# Antibody replacements at the surface of RsbW

The binder, an antibody Fv, covers a largely helical surface of the serine-protein kinase RsbW, where hydrophobic side chains lie among acidic ones, and reaches a neighboring loop. All complexes described here are models, and every binding outcome is computed from them rather than measured.

Target sequence: MKDRFALEIEGKLENLSLIGDFIGDSMRSFGLDNHKIFEVQLAVDEACTNIIEYGYANEVGMIDIACQRKGDEIVVVIKDRGKPFDPTSVQPPDLNASLEERKAGGLGIYFMKTLMDEVKYEFKEGKNVLTMVVRVSLK

Starting binder: VH: EVQLVESGGGLVKPGGSLKLSCTASGFTFSNYYMSWVRQTPEKRLEWVAFIFRSGSNTYYPDTVKGRFTISRDNAENTLYLQMSSLKSEDTAIYYCARVQDRTLGYWGLGTTLTVSS VL: DIQMTQSPSSLSASLGGRVTITCKASQDIGGYLAWYQHKPGKGPRLLIHYASTLEPGIPSRFSGSGSGRDYSFSISNLEPEDVATYYCLQYYNFVSFGAGTKLELK

A model of the two together, with the target as the first chain:
Amino acid sequence: MKDRFALEIEGKLENLSLIGDFIGDSMRSFGLDNHKIFEVQLAVDEACTNIIEYGYANEVGMIDIACQRKGDEIVVVIKDRGKPFDPTSVQPPDLNASLEERKAGGLGIYFMKTLMDEVKYEFKEGKNVLTMVVRVSLK
Amino acid sequence: EVQLVESGGGLVKPGGSLKLSCTASGFTFSNYYMSWVRQTPEKRLEWVAFIFRSGSNTYYPDTVKGRFTISRDNAENTLYLQMSSLKSEDTAIYYCARVQDRTLGYWGLGTTLTVSS
Amino acid sequence: DIQMTQSPSSLSASLGGRVTITCKASQDIGGYLAWYQHKPGKGPRLLIHYASTLEPGIPSRFSGSGSGRDYSFSISNLEPEDVATYYCLQYYNFVSFGAGTKLELK
């Protein structure tokens, strides 16, 4: 039984589907149900979209994704060499505002914070390192 | 103003195929997840497809999985639903919907598919 | 799949009156519930999201409440334009709809 999977891929919008497949396969191997798999895919898709559109800003760079199960936690680590950007420092959208009043760009970061049990960012050795944790419930 | 306009509905024989389109305007299409929902003749609403902002991931209920394909062209602000192996139970009004906060915030007017011999 | 049991299937009420529609989910959906109004020839209209939050432009005579598995939607001071079919939608795990409630005026 594998408890770790890794992917190195060019940060291009057309590669987001391959990233989604990698996450889906990894989470299924860790035993997550389809609902939780969808939530992880959504969070990772938003994180990688931010890296591609903001971190690399029309340049092509590599994205490294590692998934690991540690007991009752699944840890997803995403690394890139783009511009430093801490998604945990972005102001969350005003959820009490109407759908028309909410900023579309802030929703991706909101999804990461609400769907994951922990989100941690650091910039070290020339890389952005985003760590997302999902705690597995058997119920 | 936000507008979603579906087209491409019609009468199709069982086993046939049809492609629906939905043209979006009044918002930045590529910023939104999109969905197709249908209303059956019995007035039930059923989700039929979901697609991520870039088109990267697609999701379907078991009733249509393998027969329907959702896709999008963000340069043309257009959402598509390719349907094949159509059955009489696929007869419905098909709505294009914009996803916001995981709910369906805006809907089009719908386009009708009738599957009949 | 999360099943939504919506009651009643139809209602008939007088102008100025009040009606209540309920939805029960097959599991806890954490308040991720929306209410829609649907009139023939138009797309469904979102009235309420997150169980109780009114959309802008929706009159305050529409209201929603509930938590866990049990949710309610009410219209007070009924007006002719309220004739429609109303649906609940859960959006906790993908989406699924209640069967709808047809509202008619006497």

Binder residues carry H: for the heavy chain or L: for the light chain, and residues without a prefix belong to the target. Numbering is sequential along each chain and follows no antibody scheme. Each design is built on and compared with the current lead, initially the starting binder.

## 1. H:S54G + H:D101A

Does H:S54G + H:D101A reduce the binder's hold on the target?

Prediction: Yes, the hold is reduced, and the starting binder remains the lead. H:Ser54 in CDR-H2 only grazes Leu16 and Asp45, and glycine makes no lasting contact. H:Asp101 in CDR-H3 forms a salt bridge with Arg102, which alanine gives up for faint contacts nearby. The lost charge pair is the likelier cause, though neither replacement is tested alone.

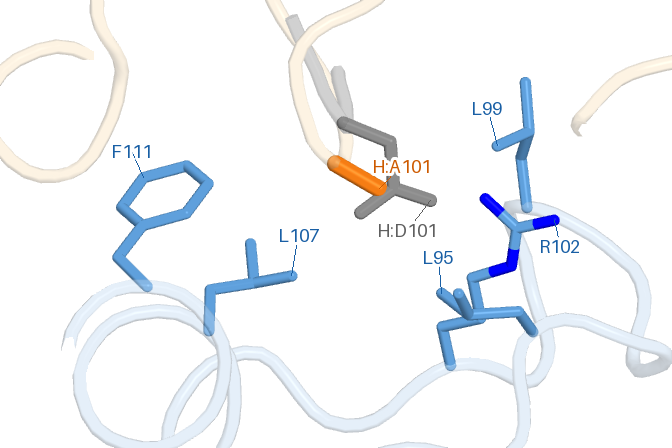
H:D101A near Leu95, Arg102, Leu107 and Phe111, with the old side chain gray, the new one orange and target residues blue. Here and below, any dashes link polar atoms that lie close in one sampled model; a bond that most other predictions lack is treated as absent in the text.

## 2. H:F52W + H:R102S

Does the H:F52W + H:R102S variant bind more tightly than the current lead?

Prediction: No; binding is far weaker, and the variant has no reliable pose. In the lead, H:Phe52 in CDR-H2 rests against Phe38, Gln41, Leu42 and Asp45, while H:Arg102 in CDR-H3 pairs with Glu39 and lies against Phe111. Tryptophan may crowd the first site, and serine lacks the reach and charge for the second. Either could be responsible.

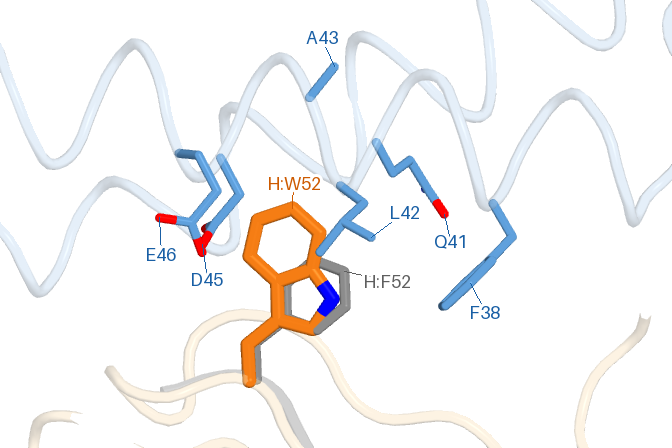
H:F52W beside Phe38, Gln41, Leu42 and Asp45, with the variant laid onto the earlier design's pose.

## 3. H:R102K + L:G30R

Should H:R102K + L:G30R be avoided?

Prediction: No, it boosts binding, and both replacements enter the lead. H:Lys102 keeps the contact with Phe111 but lacks arginine's salt bridge to Glu39 in this model, and framework residue L:Leu46 loses touch with Leu99. Position L:30 in CDR-L1 has no lasting target contact before or after. These contacts do not explain the gain.

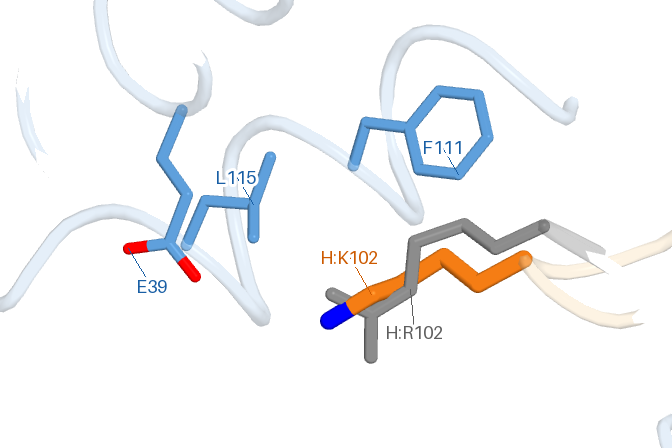
H:R102K with Glu39, Phe111 and Leu115.

## 4. H:F52L

Is the H:F52L variant worse at binding than the current lead?

Prediction: Yes, much worse, so phenylalanine stays. Leucine still meets Leu42 and Asp45 but no longer reaches Phe38 or Gln41. H:Ser56 also loses its hydrogen bond to Asp45, although L:Leu46 regains Leu99. Hydrophobicity alone seems insufficient here: a broad, flat ring probably covers this helix face better than a branched chain.

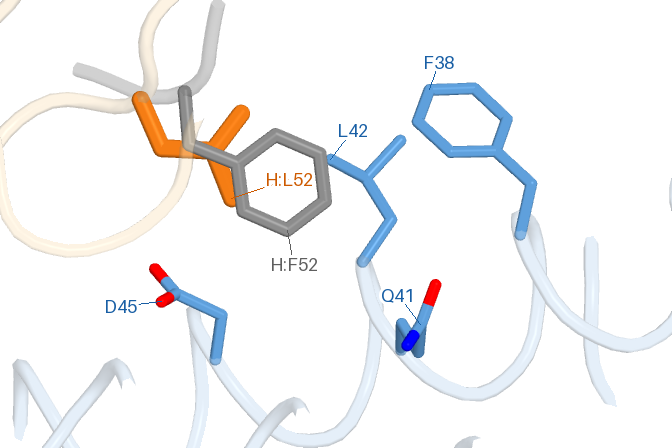
H:F52L against Phe38, Gln41, Leu42 and Asp45.

## 5. H:N57T + H:D101E

Would H:N57T + H:D101E tighten or loosen the grip on the target?

Prediction: Neither, likely, and the lead is unchanged. Position H:57 in CDR-H2 only brushes the target as either residue. The longer H:Glu101 preserves the Arg102 salt bridge and Leu95 contact and adds Leu107 and Tyr110, while H:Lys102 loses Phe111. Those gains and losses may cancel.

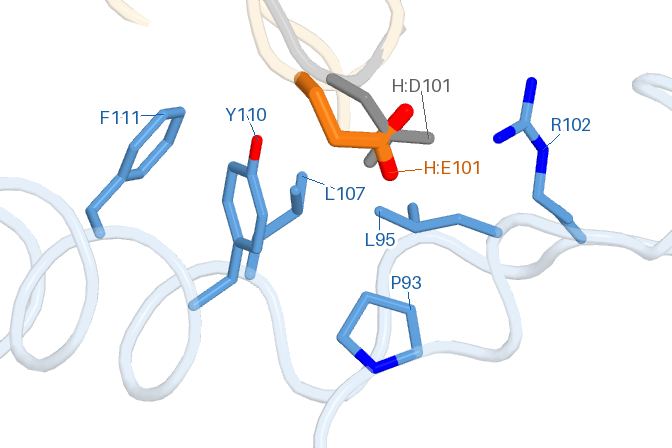
H:D101E among Leu95, Arg102, Leu107, Tyr110 and Phe111.

## 6. H:N57G + L:Y92H

Does H:N57G + L:Y92H weaken the binder's hold?

Prediction: No, the hold is about the same, and neither replacement is kept. Glycine removes the faint contacts of H:Asn57. In CDR-L3, the backbone hydrogen bond from L:Tyr92 to His35 gives way to a glancing touch, while H:Ser54 gains a hydrogen bond to Asp45. Neither original side chain appears essential in this lead.

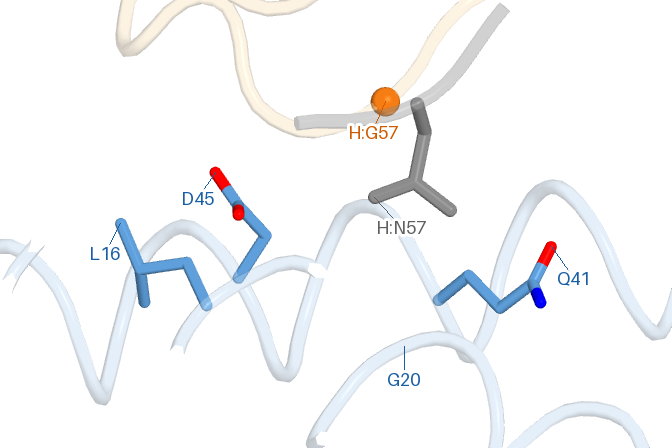
H:N57G near Leu16, Gly20, Gln41 and Asp45.

## 7. H:Y33F + H:F52A

Does the H:Y33F + H:F52A variant bind more tightly than the current lead?

Prediction: No; binding is much weaker, with no dependable pose, so both are discarded. H:Tyr33 in CDR-H1 touches Leu42, Glu46 and Phe111 and hydrogen-bonds to Glu46, a bond phenylalanine cannot make. Alanine strips the ring from H:52. Given the leucine result, that loss could suffice, leaving the value of the tyrosine hydroxyl uncertain.

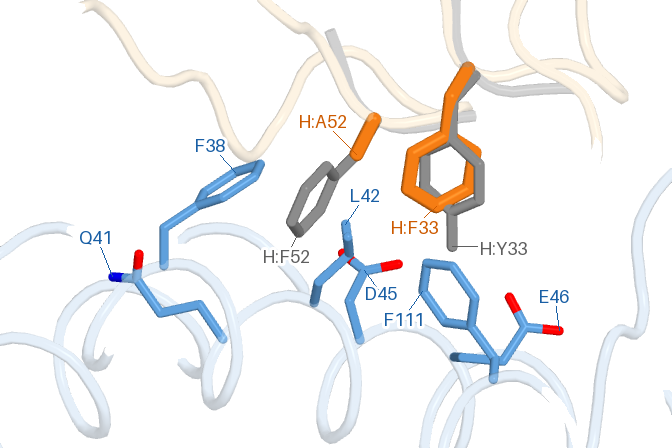
H:Y33F + H:F52A with Phe38, Gln41, Leu42, Asp45, Glu46 and Phe111.

## 8. H:Q100V

Should H:Q100V be avoided?

Prediction: No, it improves binding and joins the lead. H:Gln100 in CDR-H3 lies against Leu99, whereas valine has no persistent target contact in this model. H:Tyr106 also loses Leu99, but H:Lys102 gains a salt bridge with Glu39. The benefit may be indirect, with the compact, beta-branched valine shaping the loop so that lysine reaches its partner.

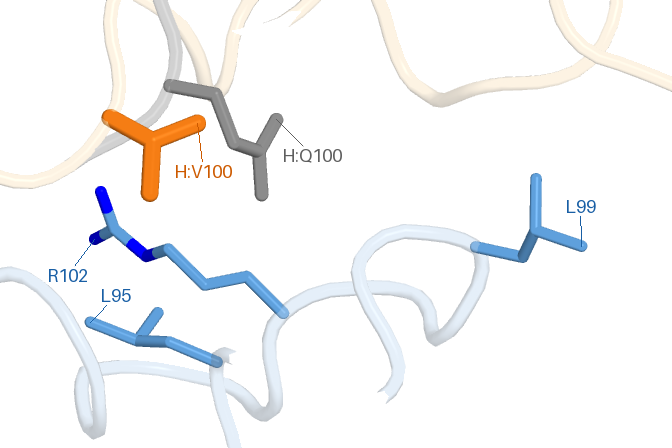
H:Q100V near Leu95, Leu99 and Arg102.

## 9. H:S56G

Is the H:S56G variant worse at binding than the current lead?

Prediction: No, it is better and becomes the lead. H:Ser56 in CDR-H2 contacts Leu16 and Ser17 and hydrogen-bonds to Asp45; glycine merely skims Ser17 and Asp21. Asp45 instead gains a salt bridge from H:Arg53 and both packing and a hydrogen bond from H:Tyr33, which loses Phe111. Removing the side chain seems to let the binder settle differently, giving the carboxylate better partners.

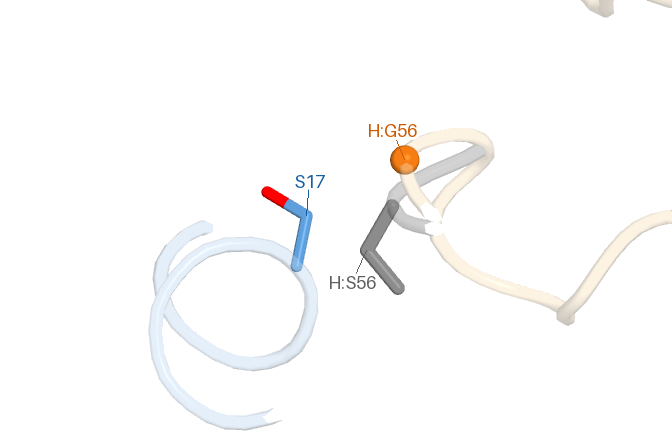
H:S56G beside Ser17, with the old binder laid onto the new pose.

## 10. H:R53P + L:Y50F

Would H:R53P + L:Y50F tighten or loosen the grip?

Prediction: Loosen it greatly, leaving no trustworthy pose, so the lead stands. H:Arg53 in CDR-H2 forms salt bridges with Asp45 and Glu46, whereas proline has no charge and restricts the backbone. L:Tyr50 in CDR-L2 rests on Leu95, and phenylalanine retains its ring. The proline looks more disruptive, but this pair cannot establish that.

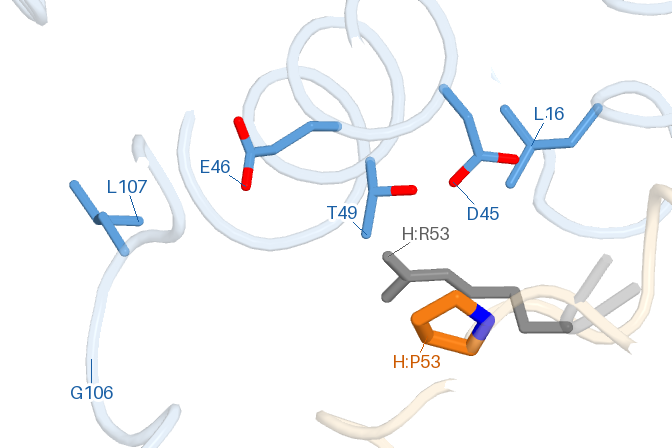
H:R53P near Leu16, Asp45, Glu46 and Thr49.

## 11. H:K102Y

Does H:K102Y reduce the binder's hold on the target?

Prediction: Yes, severely; the model finds no convincing pose, and lysine stays. H:Lys102 lays its hydrocarbon stem against Leu42, Leu107 and Phe111, and its charged tip pairs with Glu39. Tyrosine offers hydrophobic surface but is bulky and neutral, so it probably suits this mixed site poorly.

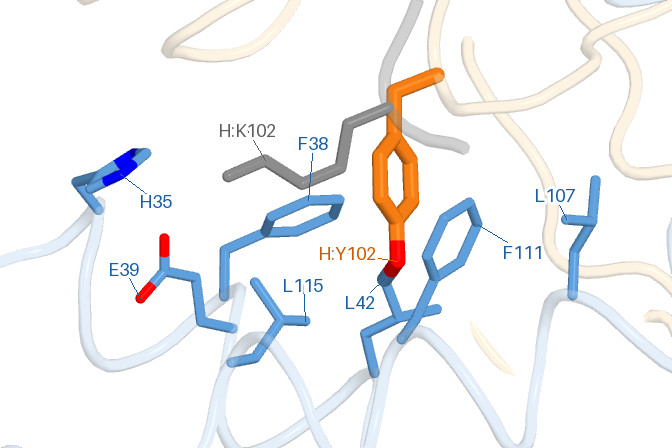
H:K102Y among Glu39, Leu42, Leu107 and Phe111.

## 12. H:Y33K + L:P56S

Does the H:Y33K + L:P56S variant bind more tightly than the current lead?

Prediction: No; binding is far weaker, and neither is carried forward. H:Lys33 keeps the Leu42 contact but loses tyrosine's packing and hydrogen bond with Asp45. H:Arg53 loses Asp45 too, while gaining Thr49, and H:Asn57 loses its contacts with Gly20 and Asp21. In CDR-L2, L:P56S trades packing on Ser98 for a hydrogen bond to Glu101. The disrupted network around Asp45 is a plausible cause, suggesting that a positive charge near acidic residues is not automatically useful.

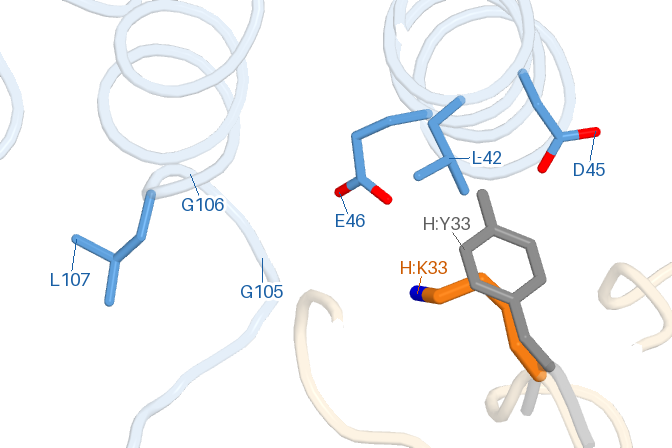
H:Y33K beside Leu42, Asp45 and Glu46.

## 13. H:R53P

Should H:R53P on its own be avoided?

Prediction: Yes, binding drops sharply, again without a reliable pose, and arginine stays. Proline alone is therefore enough to give an outcome like that of design 10. Losing the salt bridges to Asp45 and Glu46, distorting CDR-H2, or both could explain it.

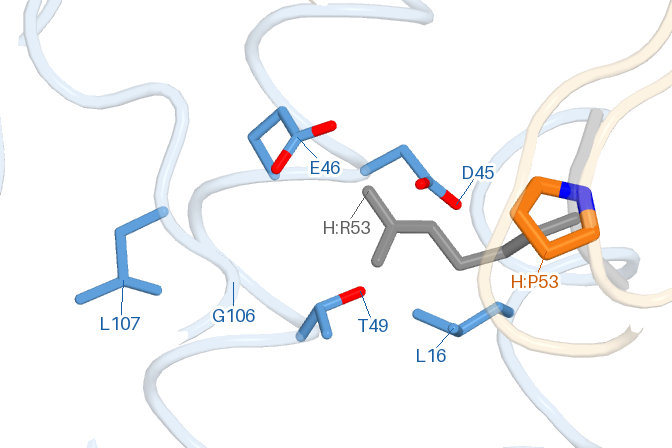
H:R53P with Leu16, Asp45, Glu46 and Thr49.

## 14. H:S54A + H:D101E

Is the H:S54A + H:D101E variant worse at binding than the current lead?

Prediction: No, it is better, and both enter the lead. H:Ser54 hydrogen-bonds to the Ser17 backbone; alanine bonds to Ser17 through its own backbone and adds packing on Leu16. H:Glu101 keeps the Arg102 salt bridge and touches Phe111 in place of Leu99. Elsewhere, H:Asn31 and H:Tyr32 engage Lys103, and H:Arg53 meets Leu16. H:D101E was part of a neutral pair in design 5, so the gain may come from alanine, the combination or the changed surroundings.

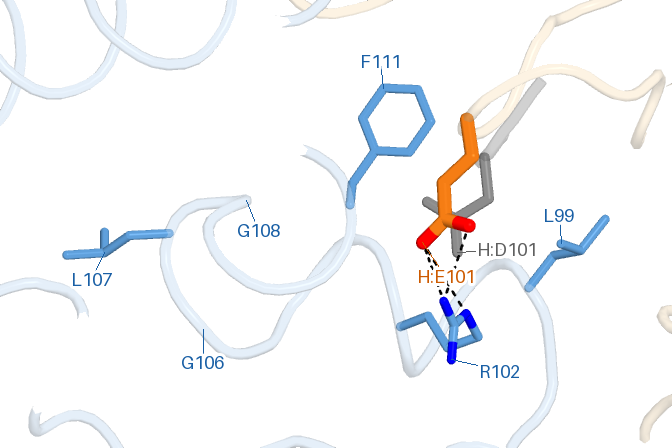
H:D101E near Leu99, Arg102, Leu107 and Phe111.

## 15. H:V100L

Would H:V100L tighten or loosen the grip?

Prediction: Loosen it considerably, so valine stays. In this lead H:Val100 touches Leu99, and leucine reaches Leu107 as well. However, H:Asn31 and H:Tyr32 lose Lys103, and H:Tyr33 loses its hydrogen bond to Asp45 while regaining Phe111. The longer side chain appears to displace CDR-H1. Together with the glutamine result, this suggests that compactness matters more here than added contact.

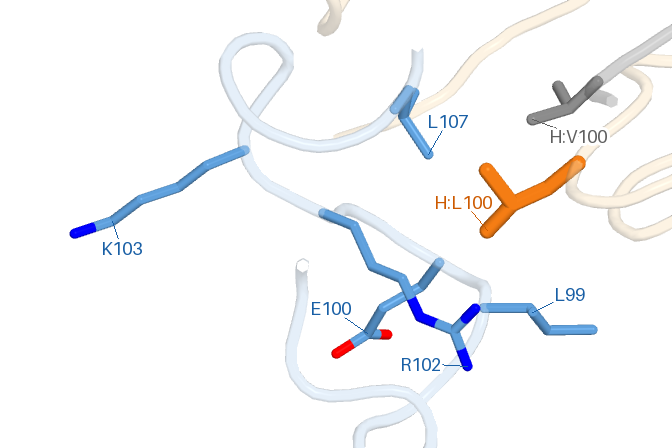
H:V100L near Leu99, Arg102, Lys103 and Leu107.

## 16. H:N57F + H:K102R

Does H:N57F + H:K102R weaken the binder's hold?

Prediction: Yes, greatly, and the lead is retained. H:Phe57 lies against Gly20, Asp21 and Gln41 but gives up asparagine's hydrogen bond to Asp21. H:Arg102 keeps Glu39 and Phe111 but loses Leu42. CDR-H1 also shifts, exchanging Lys103 for Ala104 and losing the packing of H:Tyr33 on Asp45. Either bulkier side chain could be unsettling the fit.

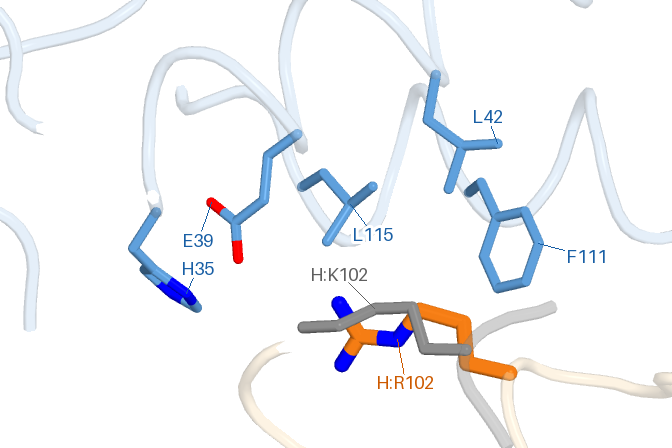
H:K102R with Glu39, Leu42 and Phe111.

## 17. H:Y59F + H:K102Y

Does the H:Y59F + H:K102Y variant bind more tightly than the current lead?

Prediction: No; binding is much weaker, and neither is kept. In CDR-H2, H:Phe59 still rests on Phe38 and Gln41 but lacks tyrosine's hydrogen bonds to Gln41 and the Phe38 backbone. H:Tyr102 keeps Phe111 while losing Glu39 and Leu42, and CDR-H1 again leaves Lys103. Since H:K102Y alone fares badly in design 11, the cost of removing the H:Tyr59 hydroxyl remains unknown.

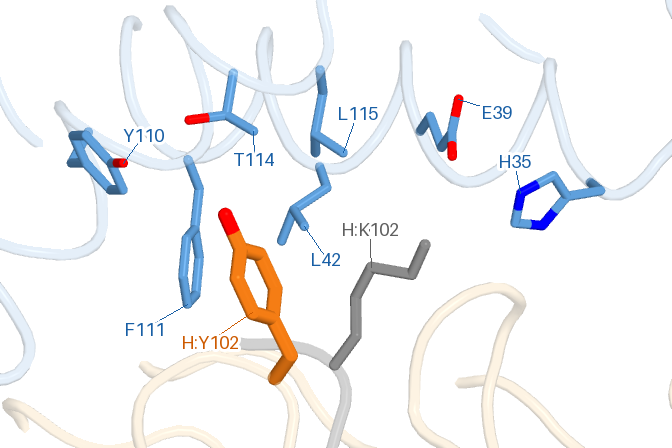
H:K102Y near Glu39, Leu42, Phe111 and Leu115.

## The resulting binder

Design 14 is the best overall, carrying H:S54A + H:S56G + H:Q100V + H:D101E + H:R102K + L:G30R. It has a confidently modeled interface and is predicted to bind far better than the starting binder.

Final binder: VH: EVQLVESGGGLVKPGGSLKLSCTASGFTFSNYYMSWVRQTPEKRLEWVAFIFRAGGNTYYPDTVKGRFTISRDNAENTLYLQMSSLKSEDTAIYYCARVVEKTLGYWGLGTTLTVSS VL: DIQMTQSPSSLSASLGGRVTITCKASQDIRGYLAWYQHKPGKGPRLLIHYASTLEPGIPSRFSGSGSGRDYSFSISNLEPEDVATYYCLQYYNFVSFGAGTKLELK

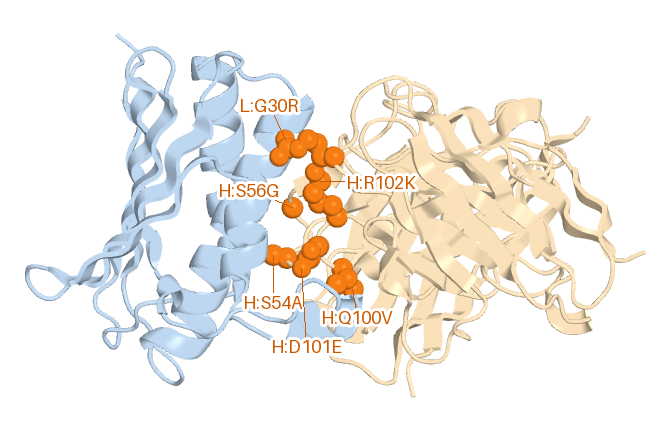
The whole final complex, with the target pale blue, the binder pale orange and side chains that differ from the start shown as orange spheres.

## What does this target want from a binder?

The predictions favor aromatic coverage of the helix bearing Phe38, Gln41 and Leu42, with polar partners for its acidic residues. H:Phe52 supplies the central ring, supported by H:Phe50 and H:Tyr59, while H:Tyr33 and H:Arg53 engage Asp45 and Glu46. Position H:102 appears to need a slender, positive side chain, with lysine spanning Leu42, Phe111 and Glu39. An acidic residue at H:101 complements Arg102.

Around these anchors, the models prefer small side chains: glycine at H:56, valine at H:100 and, less certainly, alanine at H:54. The light chain adds contacts at His35 and from Asn96 to Leu99, though no single replacement tests their importance.

The clearest replacements to avoid are leucine at H:52 or H:100, proline at H:53 and tyrosine at H:102, each of which sharply weakens predicted binding on its own. Lysine at H:33 and phenylalanine at H:57 are also suspect, but appear only in pairs.